The binder covered a surface of the ribonuclease P protein component made of an exposed strand, the helix beside it and a nearby loop, with hydrophobic side chains amid many basic ones. Every effect on binding described here, like every structure, was computed rather than measured.

Target sequence: MSWVKGTSLWIRHGRERQGTVIVVRRKLGNAVNRNRLKRRLRSLCLKNKKDIPKSLVIFCQLTATQTAFSELEQELKALLSKLAL

Starting nanobody sequence: EVQLVESGGGVVQPGRSLRLSCAASGFTSNFGASHWVRQAPGKGLEWIGNIDKGGITNYNPSLKSLVTISRDDSTNTLYLQMNSLRAEDTAIYYCAREEIYEGWYEVEYWGKGTLVTVSS

Predicted structure:
């Protein structure tokens, strides 16, 4: 149950269920910024779904709401490659 | 309004047991599993386990023999029983509940946490 850590995102295999759990805590910002981040992450997961394991947890760090979409995508892809072994 | 309130933390001696509670209110019918998570000082978040809507539990393999998650649906309360506590179990303990949005599982609301200190 080890986290693979990036600057804005930490990811791990989920044991909780099939599917992706997106964790965006309230301290990351106001509702507008949090909802934007959730929407961006859903989009990235759909765009890269062939690389998404059947059970995944994405845990957002405080910097995630300020990270550009292209940087989030680059980070997510790198983390997914590491998670696959 | 969604609320999660943890309680039951405190200072305990090594080898003792402790039961934590998490009172939940304000959740819609579209929710998923409920989770216990902890954070030791200076460390990252560690998932302890969960209990789904059907009552099925899943545990972090490294903690499986030391913890039990249960719930009381009549009081909408989640419990964490911890046994044989060690100094390394010192942490802030949080509960969280999944919300389901358009097929996505999302965790936004966590309680403030309850501090458990294991010290001789």
């Amino acid at each position: 149950m080890s986290w693979v850590k990036g600057t804005s995102l930490w990811i791990r295999h989920g044991r909780e269920r099939q599917g992706t759990v997106i964790v965006v805590r309230r301290k990351l910002g106001n509702a507008v910024n949090r909802n934007r981040l959730k929407r961006r992450l859903r989009s990235l997961c759909l765009k890269n779904k062939k690389d998404i394991p059947k059970s995944l947890v994405i845990f957002c760090q405080l910097t995630a709401t300020q990270t550009a979409f292209s940087e989030l995508e680059q980070e997510l892809k790198a983390l997914l490659s590491k998670l696959a072994l | 309004e969604v609320q999660l309130v943890e309680s039951g933390g405190g200072v305990v001696q090594p080898g003792r047991s402790l039961r934590l509670s998490c009172a939940a209110s304000g959740f819609t019918s579209n929710f998923g599993a409920s989770h216990w998570v902890r954070q030791a000082p200076g460390k990252g978040l560690e998932w302890i386990g969960n209990i789904d809507k059907g009552g099925i539990t899943n545990y972090n393999p490294s903690l499986k023999s030391l913890v039990t998650i249960s719930r009381d649906d009549s009081t909408n309360t989640l419990y964490l029983q911890m046994n044989s506590l060690r100094a390394e179990d010192t942490a802030i303990y949080y509960c969280a509940r999944e919300e389901i949005y358009e097929g996505w599982y999302e965790v936004e609301y966590w309680g403030k946490g309850t501090l458990v200190t294991v010290s001789s």

Numbering ran sequentially along each chain, with no antibody scheme. The binder's CDR3 paired backbone to backbone with target I22 and V24, while its framework residues L45 and W110 rested against target F59. This design was the first incumbent, the best so far, from which variants were made.

Predicted affinity for N58D with E108D: a decline from the incumbent. Binder N58, in CDR2, had grazed target R15 and E16, while E108, in CDR3, had formed salt bridges with target R34 and K38. The variant could not be placed reliably, so its contacts offered no explanation.

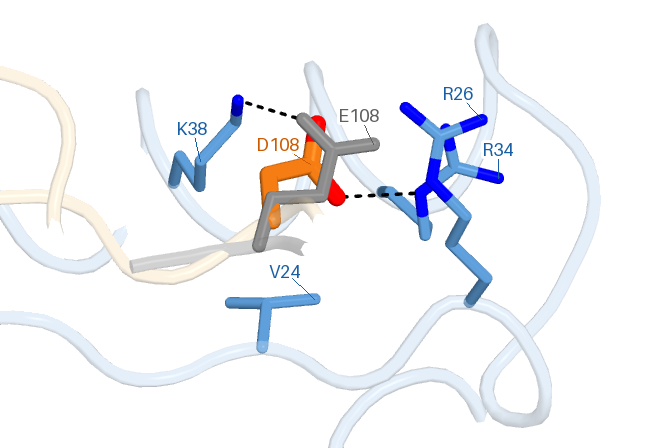
E108D, old side chain gray and new orange, with target V24, R26, R34 and K38 in blue. In every panel, a dashed line is a polar contact in that particular model; only those that persist from model to model count as bonds in the text.

Between the incumbent and the Y105N, E108R variant, the better predicted binder was by far the incumbent. Binder Y105, in CDR3, had lain against target R17 and V21. No dependable pose emerged, but losing that ring and bringing arginine toward target R34 and K38 were both plausible costs.

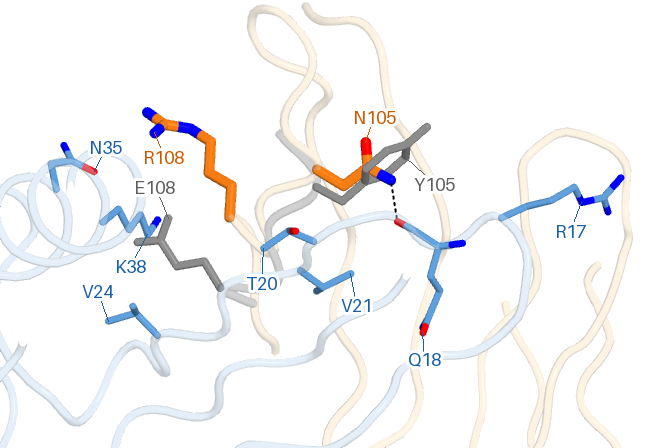
Y105N and E108R with target R17, V21, V24 and K38.

Introducing Y101V with E108D lowered predicted binding. Binder Y101, in CDR3, had leaned on target R42. Both edits shortened side chains facing the helix, but the new pose was too uncertain to implicate either.

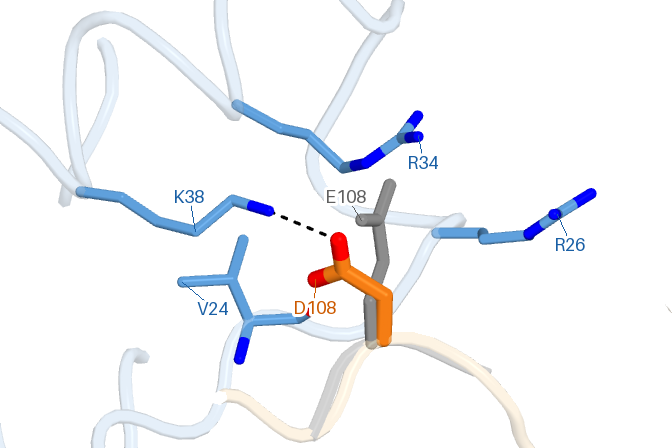
E108D near target V24, R26, R34 and K38.

For Y101L with W104V, computed binding deteriorated relative to the incumbent. Binder W104, in CDR3, had filled a patch between strand and helix formed by target T20, I22, R42, C45 and L46. Valine may have been too small for it, though no reliable pose confirmed this.

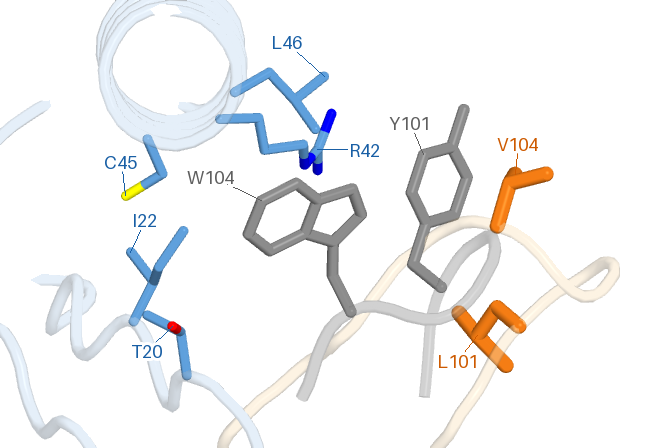
W104V and Y101L overlaid on the earlier pose, with target T20, I22, R42, C45 and L46.

Predicted affinity for E106M with E108Q: a steep decline. Binder E106, in CDR3, had paired with target K38 and R42, and E108 with target R34 and K38. The pose was unresolved, but neutralizing both acids presumably removed much of the attraction to the basic helix.

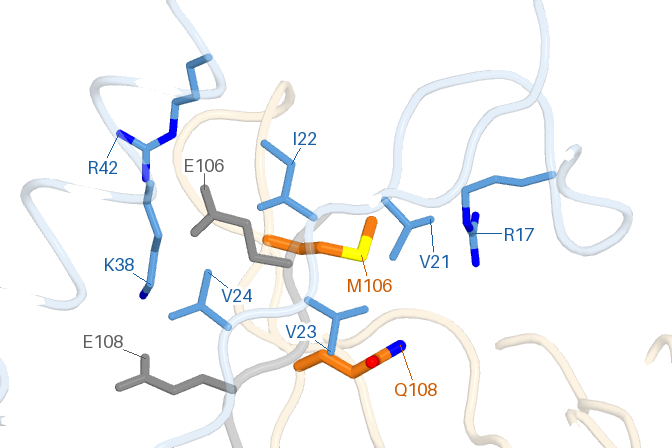
E108Q and E106M overlaid on the earlier pose, with target V24, K38 and R42.

Between the incumbent and the Y101V, W104F variant, the better predicted binder was the variant, by a wide margin, and it became the incumbent. Binder F104 kept the tryptophan's contacts, V101 only brushed target R42, and neighbouring binder E102 gained packing and a salt bridge with that arginine. Smaller side chains may have made room for this pairing, though neither edit could be credited alone.

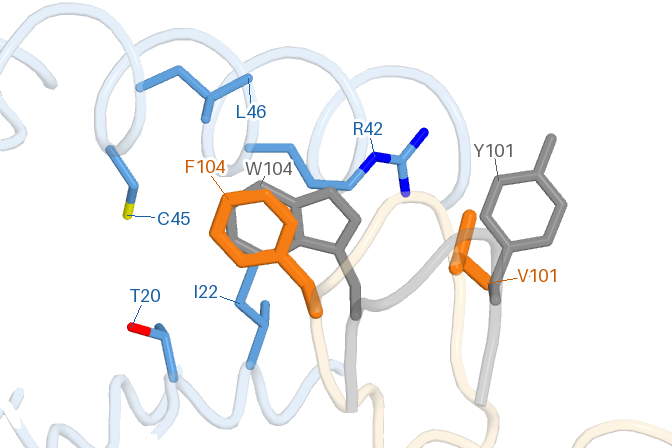
W104F and Y101V with target T20, I22, R42, C45 and L46.

Introducing E106V with V107M lowered modelled binding. Binder V106 still touched target K38 but lost the salt bridges to K38 and R42, and binder E102 stopped packing against R42. In the paired stretch of CDR3, M107 kept the backbone hydrogen bonds and added contact with target V21, so the lost charge seemed the likelier cause.

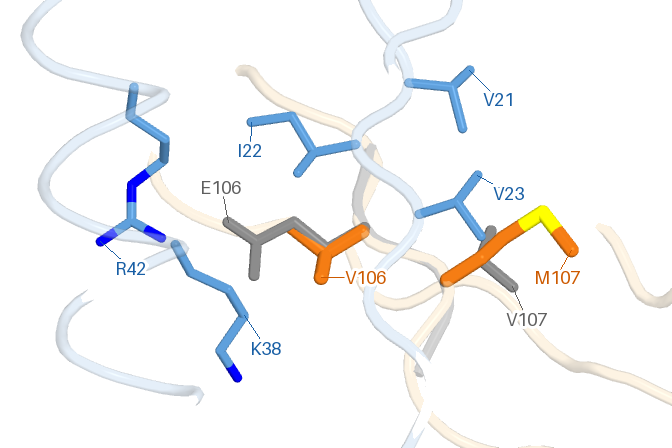
V107M and E106V with target V21, V23, K38 and R42.

For N58H with E108I, predicted binding deteriorated sharply. Binder N58 had only skimmed target E16, whereas E108 had bridged target R34 and K38. No trustworthy pose was found, but isoleucine's inability to pair with those charges probably mattered.

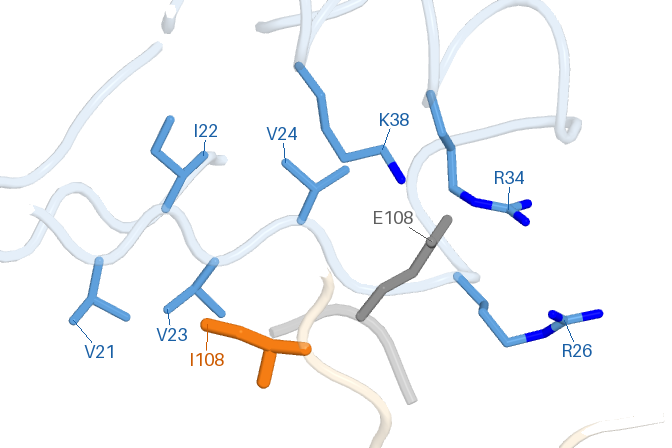
E108I overlaid on the earlier pose, with target V24, R26, R34 and K38.

Predicted affinity for E102Y with E106V: a decline. Binder Y102 scarcely reached target R42, and V106 kept only packing against target K38. The salt bridges of both glutamates were gone, again suggesting that this helix favored acidic partners.

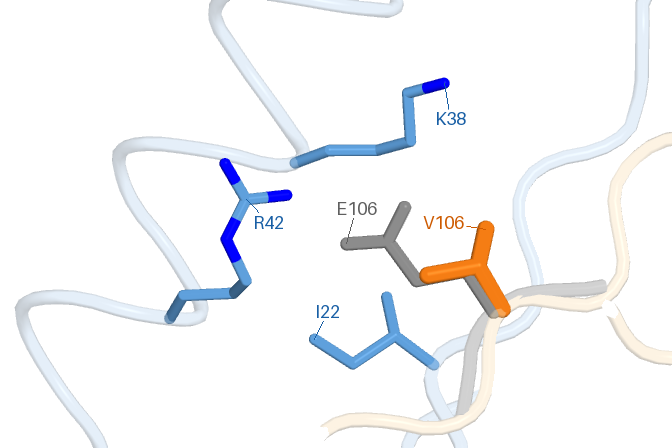
E106V with target I22, K38 and R42.

Between the incumbent and the N58S, E98R variant, the incumbent was predicted to bind far better. Binder N58 had made little contact, but E98, in CDR3, had formed a salt bridge with target R17. Reversing that charge likely caused repulsion, although the variant's placement was uncertain.

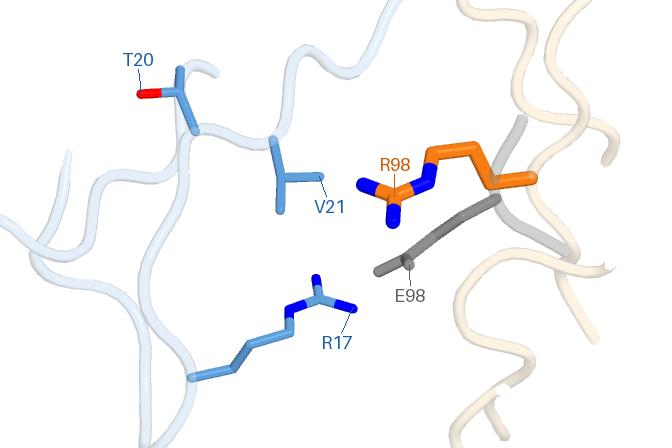
E98R overlaid on the earlier pose, with target R17, T20 and V21.

Introducing A33S with E108D raised predicted binding, and both edits were carried forward. Binder S33, in CDR1, hydrogen bonded to target R17, which alanine had only grazed. Binder D108 kept the bridges to target R34 and K38, adding packing on V24 and a backbone hydrogen bond to R26. Binder W110 gained a hydrogen bond to the target V24 backbone, while binder F104 lost contact with target I22. E108D had appeared in losing variants, so its effect may have depended on the accompanying edits.

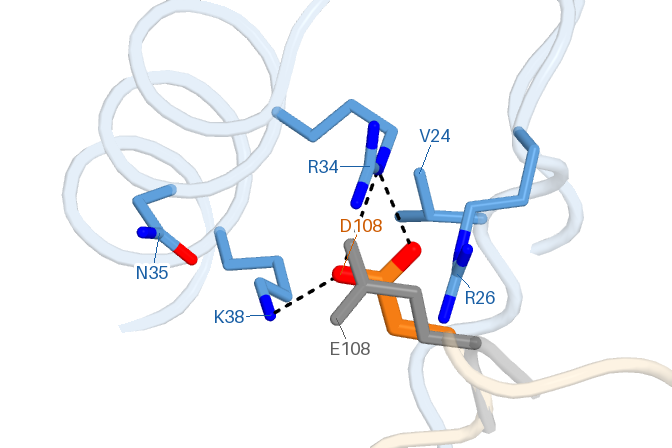
E108D with target V24, R26, R34, N35 and K38.

For N58D with V107I, computed binding improved, giving a new incumbent. Binder position 58 traded contact with target E16 for a salt bridge to R15, a natural partner for aspartate. Binder I107 kept the strand pairing and contact with target V23 while extending to V21, and framework W47 reached target M1. Either edit could have supplied the gain.

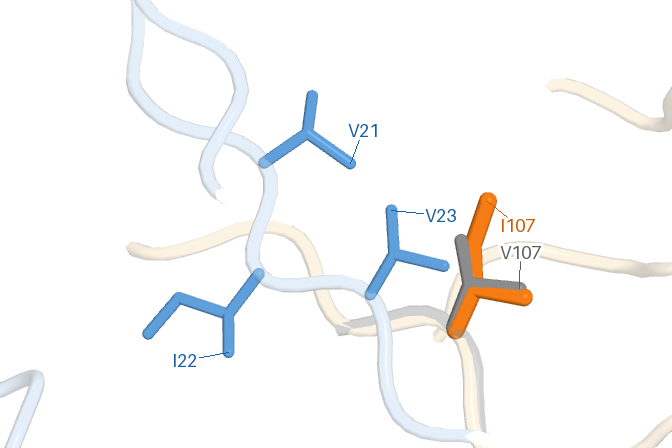
V107I with target V21, I22 and V23.

Predicted affinity for F104E with E106I: a large decline. The binder adopted a different pose, with E104 bridging to target R25 and the I106 backbone pairing with target V24. Charging the residue on the hydrophobic patch while removing an acid from target R42 apparently disfavored the previous arrangement.

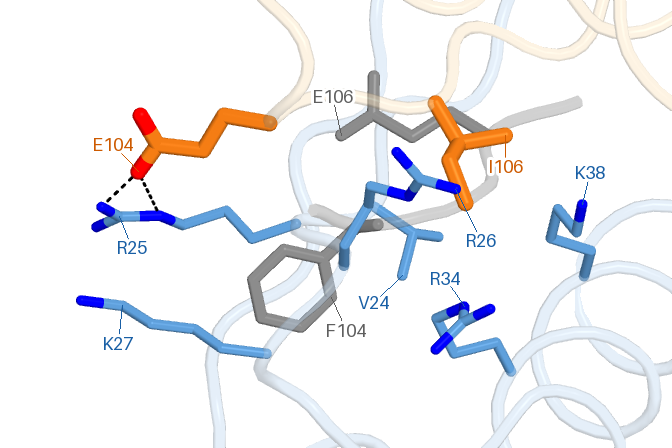
E106I and F104E, with the old binder overlaid on the new pose, near target V24, R25, R26 and R34.

Between the incumbent and the S33A, Y109A variant, the better predicted binder was the variant, which took its place. Binder A33 gave up the hydrogen bond to target R17, and A109, in CDR3, lost most of the tyrosine's contact with target R26. These losses did not explain the gain, but suggested that neither contact was essential.

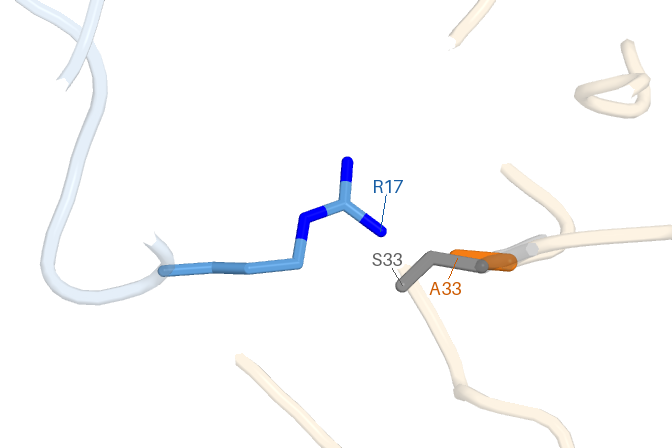
S33A beside target R17.

Introducing D58W with Y105A lowered predicted binding. Binder W58 lay against target R15 without a salt bridge, and A105 kept its backbone bonds but no longer reached target R17. Also lost were binder E98's bridge to R17, binder Y59's backbone bond to R15 and binder W47's contact with target M1. Together the edits seemed to loosen the hold on the target loop.

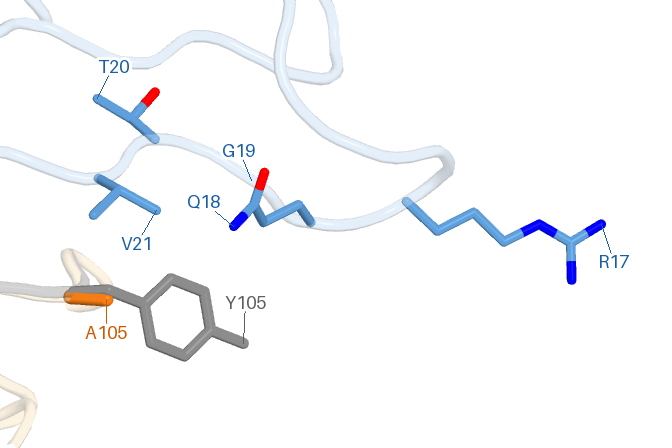
Y105A with target R17, Q18, G19, T20 and V21.

For E102S with I107V, modelled binding persisted about unchanged, and the incumbent stayed. Binder S102 lost the salt bridge to target R42, and V107 lost contact with target V21 while keeping the backbone pairing. Both interactions looked dispensable here, perhaps because binder E106 also paired with R42 and valine still covered target V23.

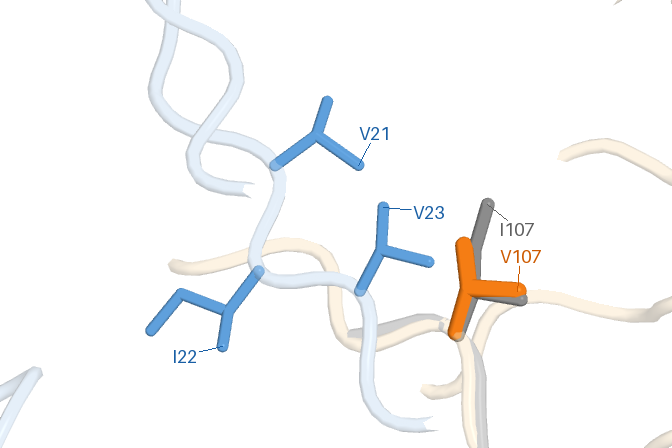
I107V with target V21, I22 and V23.

Predicted affinity for F104D with Y105W: a steep decline. Binder F104 had covered target T20, R42, C45 and L46, and Y105 had rested on target R17 and V21. Aspartate probably suited the largely hydrophobic patch poorly, though without a credible pose, crowding by tryptophan could not be excluded.

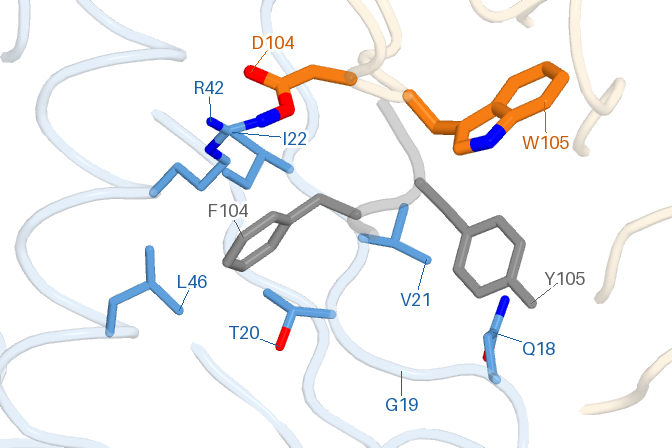
Y105W and F104D with target T20, V21, R42 and L46.

Between the incumbent and the F104L, A109W variant, the incumbent was the far better predicted binder. Leucine removed the flat ring at binder 104, and tryptophan added bulk where alanine had hardly met target R26. Either could have hurt, and the pose was too doubtful to separate them.

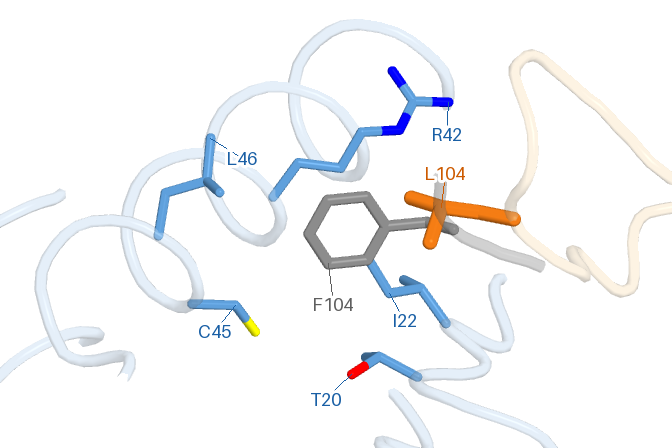
F104L with target T20, I22, R42, C45 and L46.

The best design overall was the incumbent left by S33A with Y109A. It differed from the start by N58D, Y101V, W104F, V107I, E108D and Y109A, and was predicted to bind far better, with a confidently modelled interface.

Final sequence: EVQLVESGGGVVQPGRSLRLSCAASGFTSNFGASHWVRQAPGKGLEWIGNIDKGGITDYNPSLKSLVTISRDDSTNTLYLQMNSLRAEDTAIYYCAREEIVEGFYEIDAWGKGTLVTVSS

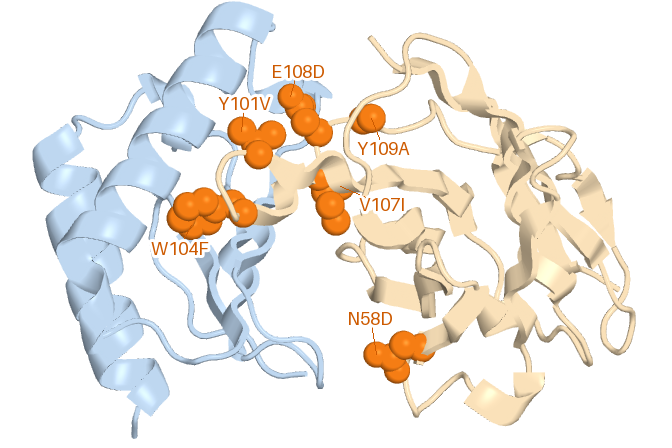
The whole final complex, target pale blue and binder pale orange, with side chains that differ from the start as orange spheres.

The predictions favored a CDR3 that paired with the target strand through the backbones of binder 105 and 107, with tyrosine at 105 and isoleucine or valine at 107. They favored an aromatic ring at binder 104 against target C45 and L46, best as phenylalanine alongside V101, and a small residue sufficed at 109. Framework L45, W47 and W110 added packing but were never varied.

Around this core, the predictions favored acids facing the target's basic residues: binder D58 at R15, E98 at R17, E106 at R42, and D108 at R26, R34 and K38, with binder E102 apparently optional. The changes to avoid were removing the acid at binder 98, 106 or 108, and losing the ring at 104 or 105. Because edits always came in pairs, each of these preferences remained an inference.